A helical minibinder against a SET domain methyltransferase

The starting design is a 67-residue minibinder that lays its second and third helices across a largely hydrophobic surface of its target, a SET domain-containing protein-lysine N-methyltransferase from Hyphomicrobiales. Nothing here is measured in a lab: every structure and every outcome is a computer prediction.

Target sequence: MLSPKKAHTKADFDCNSAVDVKNVHGKGRGVFANVPFKAGDIIERAPTWGFDDVAKNLLDSTGLFEYYFIRHDRQLKNDPAAGYIVFGLISVVNHSFNPNAQIVWTDEDSGAWARIVAIKDINVDEEITHRYTNISAYPDTINFVE

Starting binder sequence: SKKLEIFKSLVEEYRNTENLEEKIELAPEIIESGQLLYAEQRSEKIFQYQKSQTKEVIDDIVKSLKN

In silico complex, binder last:
């Protein structure tokens, strides 16, 4: 059994933050707009670490698949990575089939970076969501709530 | 920082754990703690540290699963 997550106070995310992390009754944690965003705005960016296909397949058998991301922008060619740990708040953003944001990847000298970018206008206090790219790979027992 | 201390503590707990199922249960806590740590401290030094620790955990689990 996983240990209970420690509650995050507002102070942990107050400084220079365009977003807040809040508990959502019945959903766990989510990321919410603290300022308005327009379509095309970069909401957050974070560095990542990638692991290969062998590691990904083994991790999938353990339930760890919900803690990493898959890139579809260059997954199939010269990229040795099959999955990515994304560091930062992007990983807390919840899934929606009708999202207001999307993940956009950039490759820099320091490695791959993920950005979450608004795809429609987002009002203050609105939850930021994106569409998981590997949702069909999750076990049926995973409950994706709106 | 408080988030750095939490991350270090989880990694140390992992290192003192021998049971694979318990290691698998700890890994999400380490990953999530590292995600929050980076959000608090947006520095290349912190990123490289938490990446190396997270990589070590994941590689260890993968190695154990191959057996």
């Amino acid at each position: 059994m996983l240990s209970p997550k420690k509650a995050h106070t507002k102070a942990d995310f107050d400084c220079n933050s365009a977003v807040d992390v809040k508990n959502v009754h019945g959903k766990g944690r989510g990321v919410f707009a603290n300022v308005p965003f327009k379509a095309g705005d970069i909401i957050e960016r974070a560095p990542t670490w990638g692991f290969d296909d062998v590691a990904k397949n083994l991790l999938d058998s353990t339930g760890l698949f919900e803690y990493y991301f898959i890139r579809h922008d260059r997954q199939l060619k010269n990229d040795p990575a099959a999955g990515y740990i994304v560091f930062g708040l992007i990983s807390v953003v919840n899934h929606s089939f009708n999202p207001n944001a999307q993940i956009v990847w950039t490759d820099e000298d320091s490695g791959a970076w993920a950005r979450i970018v608004a795809i429609k206008d987002i009002n203050v206090d609105e939850e930021i969501t994106h569409r998981y790219t590997n949702i069909s790979a999750y076990p049926d027992t995973i409950n994706f709530v709106e | 920082s408080k988030k750095l201390e939490i991350f270090k503590s989880l990694v140390e707990e992992y290192r003192n754990t021998e049971n694979l199922e318990e290691k698998i249960e700890l890994a999400p806590e380490i990953i999530e703690s590292g995600q929050l740590l980076y959000a608090e401290q947006r520095s290349e030094k912190i990123f490289q540290y938490q990446k190396s620790q997270t990589k070590e955990v994941i590689d260890d689990i993968v190695k154990s699963l191959k057996n």

The binder's second helix runs from the target's Thr62, Leu64 and Tyr67 to its Phe87, Gly88 and Leu89. The third returns past the target's Phe87 and Trp49 to its Leu58. Each variant below makes one or two swaps in the binder, starting from the running best.

The first variant puts phenylalanine in place of Leu36, which only grazes the target's Arg29. For this variant, the predicted affinity improves, and the swap is kept. The ring lies against the target's Val21, Arg29, Leu89 and Val92, probably covering a nonpolar patch that leucine cannot reach.

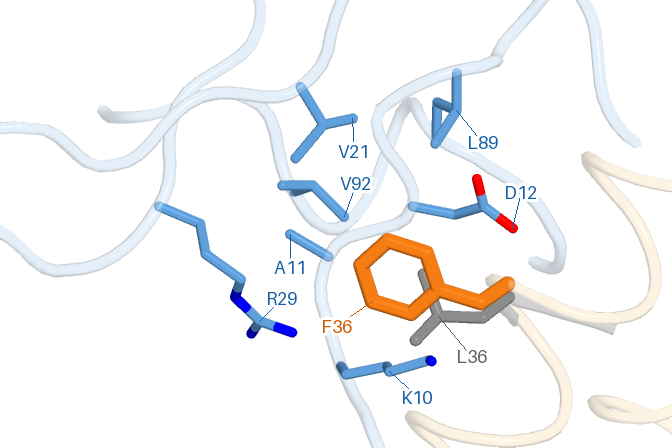
Phenylalanine (orange) in place of Leu36 (gray), with target residues in blue, including Val21, Arg29, Leu89 and Val92. These views use one predicted model apiece and draw its polar contacts as dashes; the text goes by what most predictions agree on, which may be fewer bonds.

Next comes aspartate in place of Glu32, which forms a salt bridge with the target's Arg29. Given this swap, the model would expect unaltered binding, so glutamate stays. The shorter side chain holds no lasting contact, suggesting that the bridge contributes little.

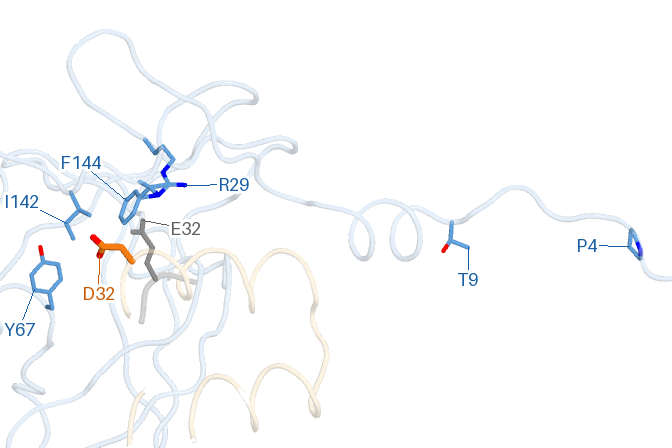
Aspartate in place of Glu32, with the target's Arg29 and Tyr67.

Valine goes in place of Thr54, which just brushes the target's Phe87. The predicted effect on affinity is beneficial, and valine carries forward. It rests on the target's Ile85 and Phe87, although the binder's Phe36 loses the target's Val92. Valine resembles threonine with a methyl for the hydroxyl, which likely suits these hydrophobic neighbours.

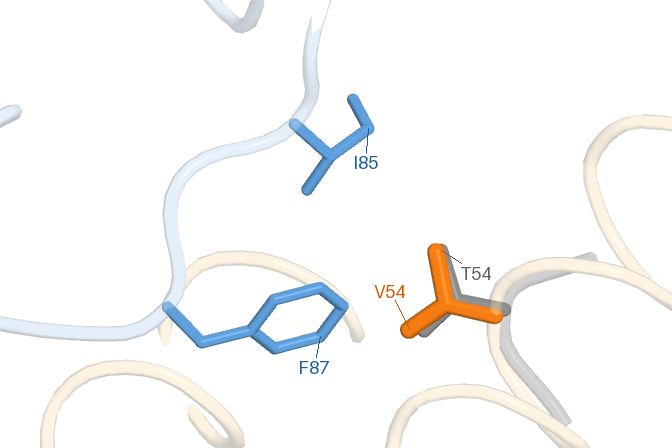
Valine in place of Thr54, with the target's Ile85 and Phe87.

One variant pairs threonine in place of Ile24, which touches the target's Thr62 and Leu64, with arginine in place of Leu65, which touches the target's Leu58 and Thr62. It is predicted to bind far worse and is dropped. Both new residues retain only the target's Thr62. Polar groups may be costly on this nonpolar surface, but the two effects cannot be separated.

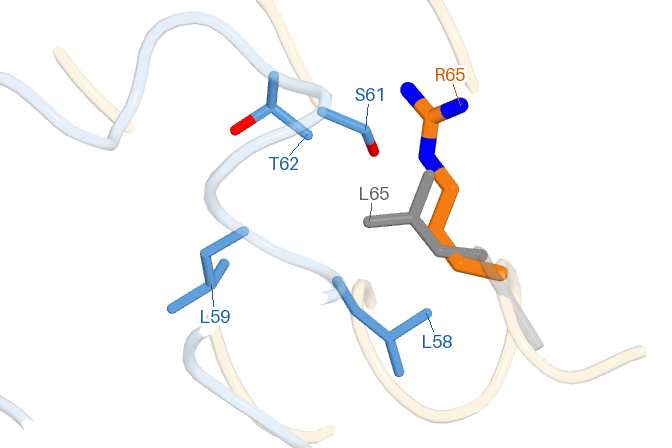
Arginine in place of Leu65, with the target's Leu58, Leu59 and Thr62.

Methionine goes in place of Pro28, which sits on the target's Leu64 and Tyr67. Seemingly, the modelled affinity is higher, making this the running best. Methionine keeps both contacts and adds the target's Gly63. The binder's Glu32 gains a hydrogen bond to the target's Tyr67, while the binder's Gln35 loses one to the target's Val86. A longer side chain may fit more snugly, and removing proline may also ease the helix.

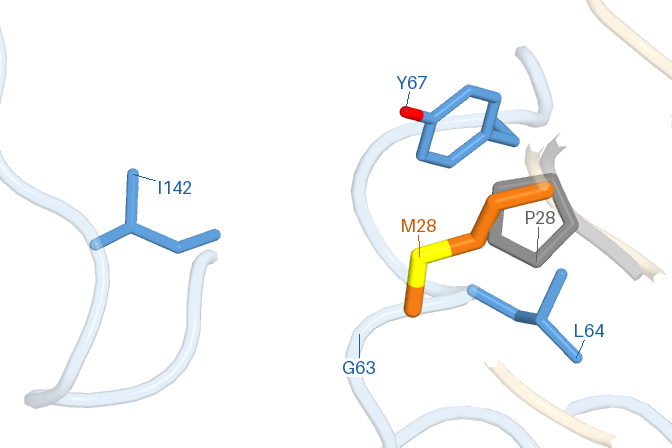
Methionine in place of Pro28, with the target's Gly63, Leu64 and Tyr67.

Alanine in place of Glu32, now hydrogen-bonded to the target's Tyr67, comes with lysine in place of Tyr38, which lies on the target's Pro47 and Phe87. The computed affinity declines, and neither swap is kept. The binder shifts, with alanine skimming the target's Tyr67 and lysine reaching its Ser17 and Leu89 and forming a salt bridge with its Asp20. Lost aromatic packing is a plausible cause, though neither swap is tested alone.

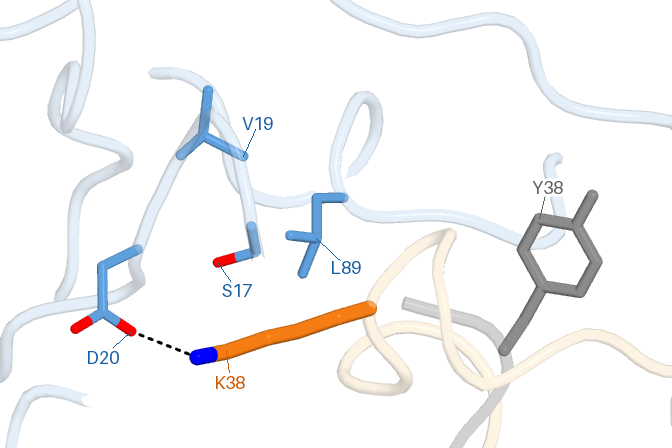
Lysine in place of Tyr38, with the old binder overlaid on the new pose and the target's Ser17, Asp20 and Leu89.

Arginine goes in place of Lys55, which leans on the target's Trp49. The model would expect unchanged binding, and lysine stays. Arginine meets the same ring, presumably because either long, positive side chain can lie along it.

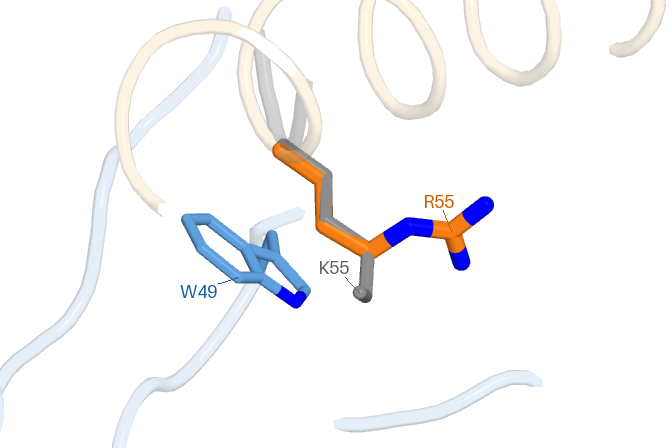
Arginine in place of Lys55, with the target's Trp49.

Alanine in place of Gly34, which has no stable target contact, accompanies valine in place of Gln50, which touches the target's Phe87. The expected effect on affinity is beneficial, and both carry forward. Both new residues and the binder's Lys51 now meet that ring, and the binder's Gln35 regains its hydrogen bond to the target's Val86 backbone. A more hydrophobic enclosure and a steadier helix could each help, so the credit belongs to the pair.

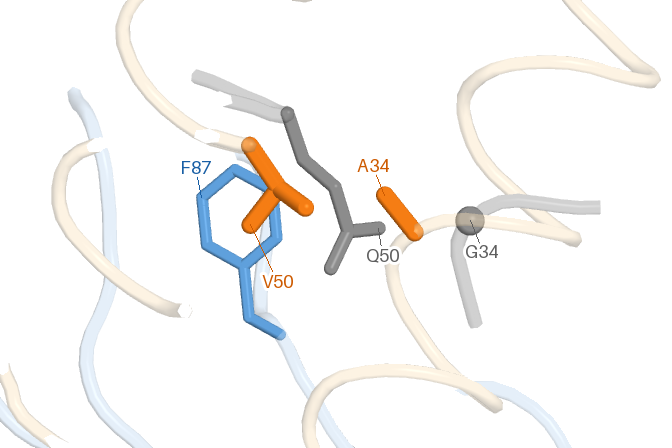
Valine in place of Gln50 and alanine in place of Gly34, with the target's Phe87.

Proline goes in place of the binder's Phe47, which covers the target's Pro47, Thr48 and Phe87. This variant binds far worse, by prediction, and is set aside. The proline makes no lasting contact, the binder's Arg42 loses its salt bridge to the target's Glu44, and the binder's Lys51 leaves the target's Trp49. Losing the ring and disturbing the helix may both contribute.

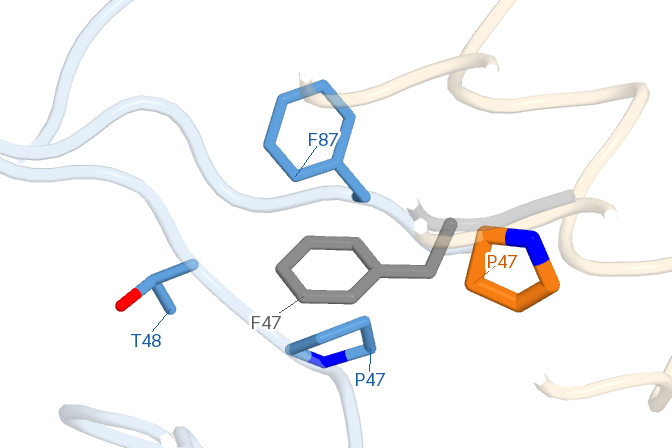
Proline in place of the binder's Phe47, with the target's Pro47, Thr48 and Phe87.

Another variant puts proline in place of Val54, which rests on the target's Ile85 and Phe87. Its computed affinity appears far lower than that of the running best, so valine stays. Proline touches only the target's Phe87, and the binder's Phe47 and Lys51 both lose that ring. Lacking a backbone amide hydrogen, proline probably distorts a helix that accommodates threonine or valine.

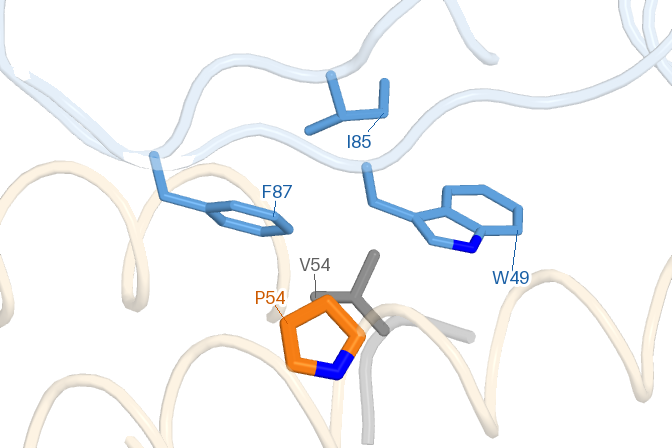
Proline in place of Val54, with the target's Trp49, Ile85 and Phe87.

Glycine goes in place of Glu32, which in the running best again pairs with the target's Arg29. The predicted affinity holds steady, and glutamate remains. The salt bridge disappears, as it does with aspartate, reinforcing the inference that it is dispensable.

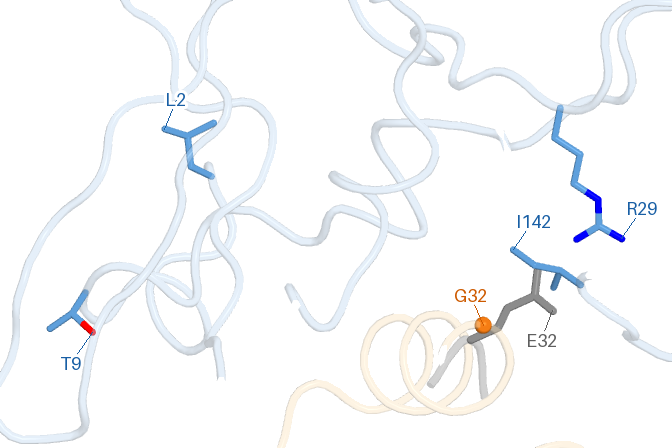
Glycine in place of Glu32, with the target's Thr9, Arg29 and Ile142.

In the first helix, leucine goes in place of Lys3, which has no regular partner on the target. Given this swap, the model would expect unaltered binding, and it is not kept. Leucine finds no partner either, which likely explains the result.

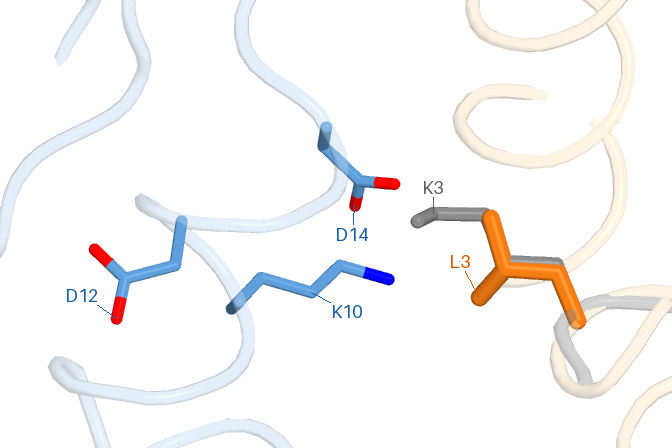
Leucine in place of Lys3, with the target's Lys10, Asp12 and Asp14.

Isoleucine goes in place of Lys66, which touches the target's Leu58. No effect on affinity is expected, so lysine stays. Isoleucine makes the same contact, suggesting that lysine's hydrocarbon stem already does the job.

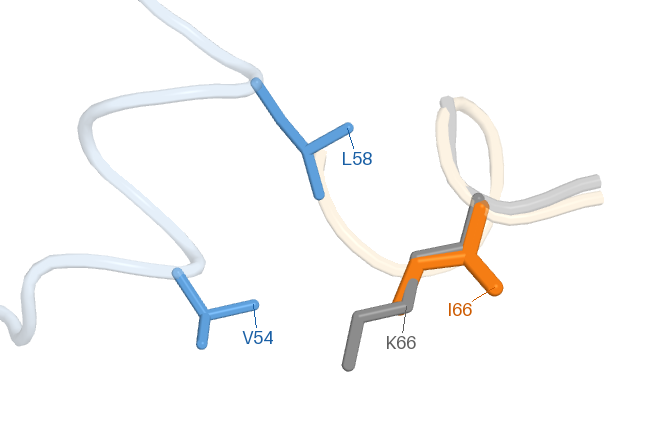
Isoleucine in place of Lys66, with the target's Val54 and Leu58.

Histidine in place of Ala34 comes with glutamine in place of Tyr38. Both old residues touch the target's Phe87, and the tyrosine also meets its Pro47. The variant is modelled to bind far worse and is discarded. Histidine still meets the target's Phe87 and glutamine hydrogen-bonds to its Gly88 backbone, but the binder shifts, its Ile31 leaving the target's Ile85 and its Gln35 losing the target's Val86 and Gly88. Crowding by histidine, loss of the tyrosine ring, or both could be responsible.

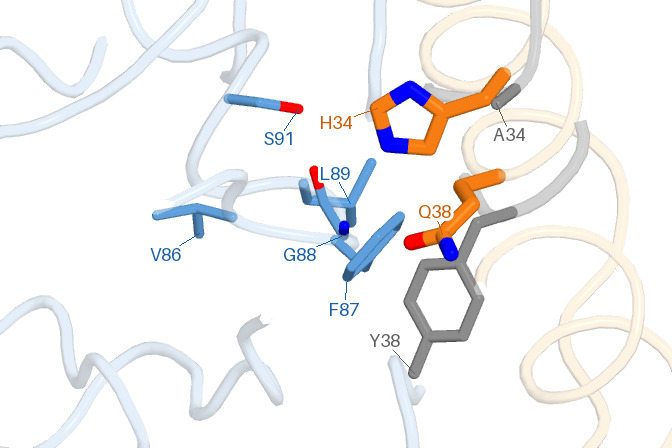
Glutamine in place of Tyr38 and histidine in place of Ala34, with the old binder overlaid on the new pose and the target's Val86, Phe87 and Gly88.

Valine goes in place of Ile24, on the target's Thr62 and Leu64, together with serine in place of Gln35, which hydrogen-bonds to the target's Ser91 and Val86 backbone. Seemingly, the predicted affinity is the same, and the running best stands. Valine keeps both contacts, while serine bonds to the backbone of the target's Val86 and Gly88, perhaps compensating for the lost bond to its Ser91.

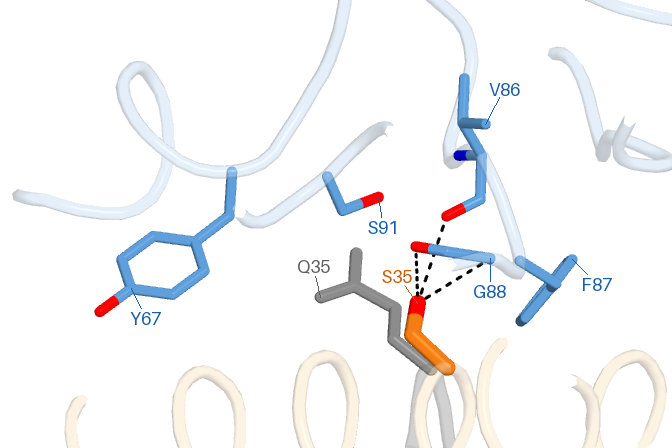
Serine in place of Gln35, with the target's Val86, Gly88 and Ser91.

Lysine goes in place of Glu13, a first-helix residue without persistent target contact. The computed affinity holds steady, and glutamate stays. Lysine also remains free of the target, so the charge reversal probably lies too far away to matter.

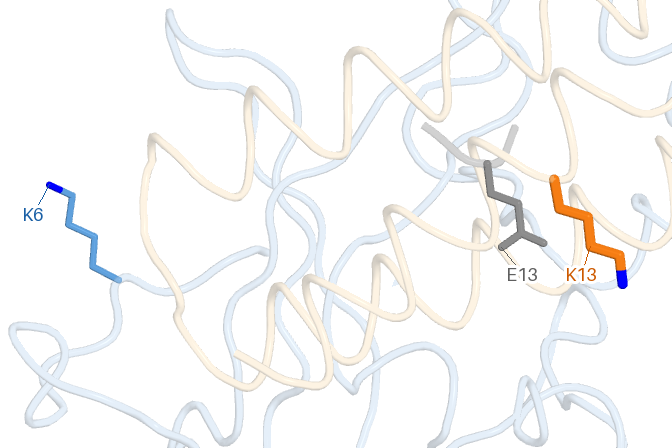
Lysine in place of Glu13, with the target's Lys6.

At the same uncontacted position comes proline in place of Glu13. The model would expect similar binding, and the running best is unchanged. Proline gains no contact, and any disturbance to this helix apparently fails to reach the interface.

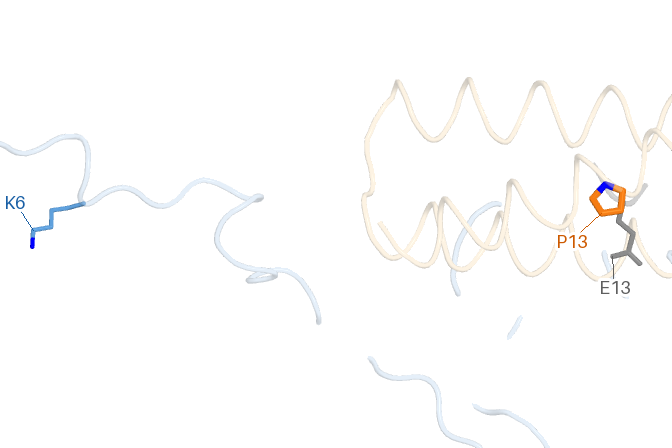
Proline in place of Glu13, with the target's Lys6.

Leucine goes in place of Ile24, which lies against the target's Thr62 and Leu64. No effect on affinity is predicted, and isoleucine stays. Leucine keeps both partners, although the binder's Ile58 loses the target's Leu64. Hydrophobic character seems to matter more here than exact shape.

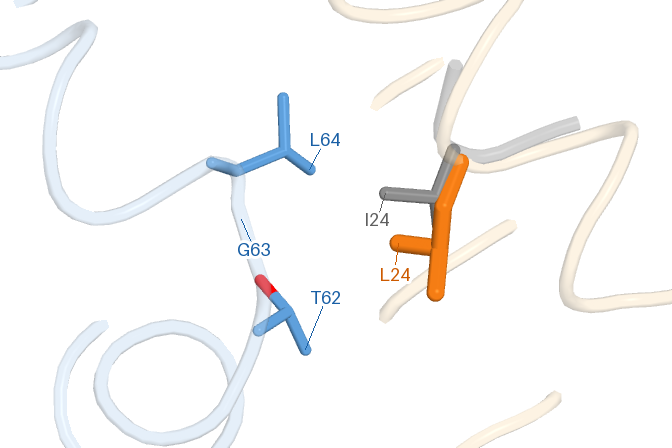
Leucine in place of Ile24, with the target's Thr62, Gly63 and Leu64.

The overall best design carries Met28, Ala34, Phe36, Val50 and Val54. It is predicted to bind far better than the starting design, with a confidently modelled interface.

Final binder sequence: SKKLEIFKSLVEEYRNTENLEEKIELAMEIIESAQFLYAEQRSEKIFQYVKSQVKEVIDDIVKSLKN

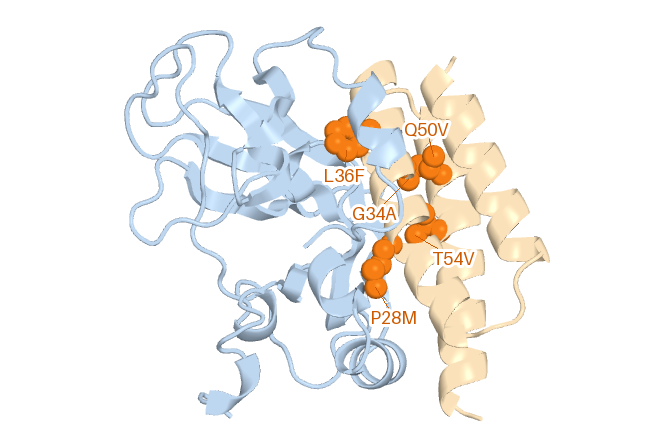
The final complex, with the target pale blue, the binder pale orange and side chains that differ from the start as orange spheres.

Against this target, the predictions favor broad hydrophobic coverage, especially around the target's Phe87. On the binder, that means aromatic rings at 38 and 47, valine at 54, and the compact pair of Ala34 and Val50. They also favor phenylalanine at 36, against the target's Val21 and Leu89, and methionine at 28, against its Leu64 and Tyr67. Binder position 24 accepts isoleucine, leucine or valine, the last tested only alongside serine at 35, where both residues tried hydrogen-bond to the target's backbone. The binder's Ile31, Ile58, Val62 and Leu65 extend the nonpolar face, though none is varied alone.

Binder positions 3, 13, 32, 55 and 66 tolerate the single swaps tried. The predictions disfavor proline at 47 or 54, paired polar swaps at 24 and 65, and the combinations that trade the binder's Tyr38 for a flexible polar side chain, even when a new salt bridge or hydrogen bond results.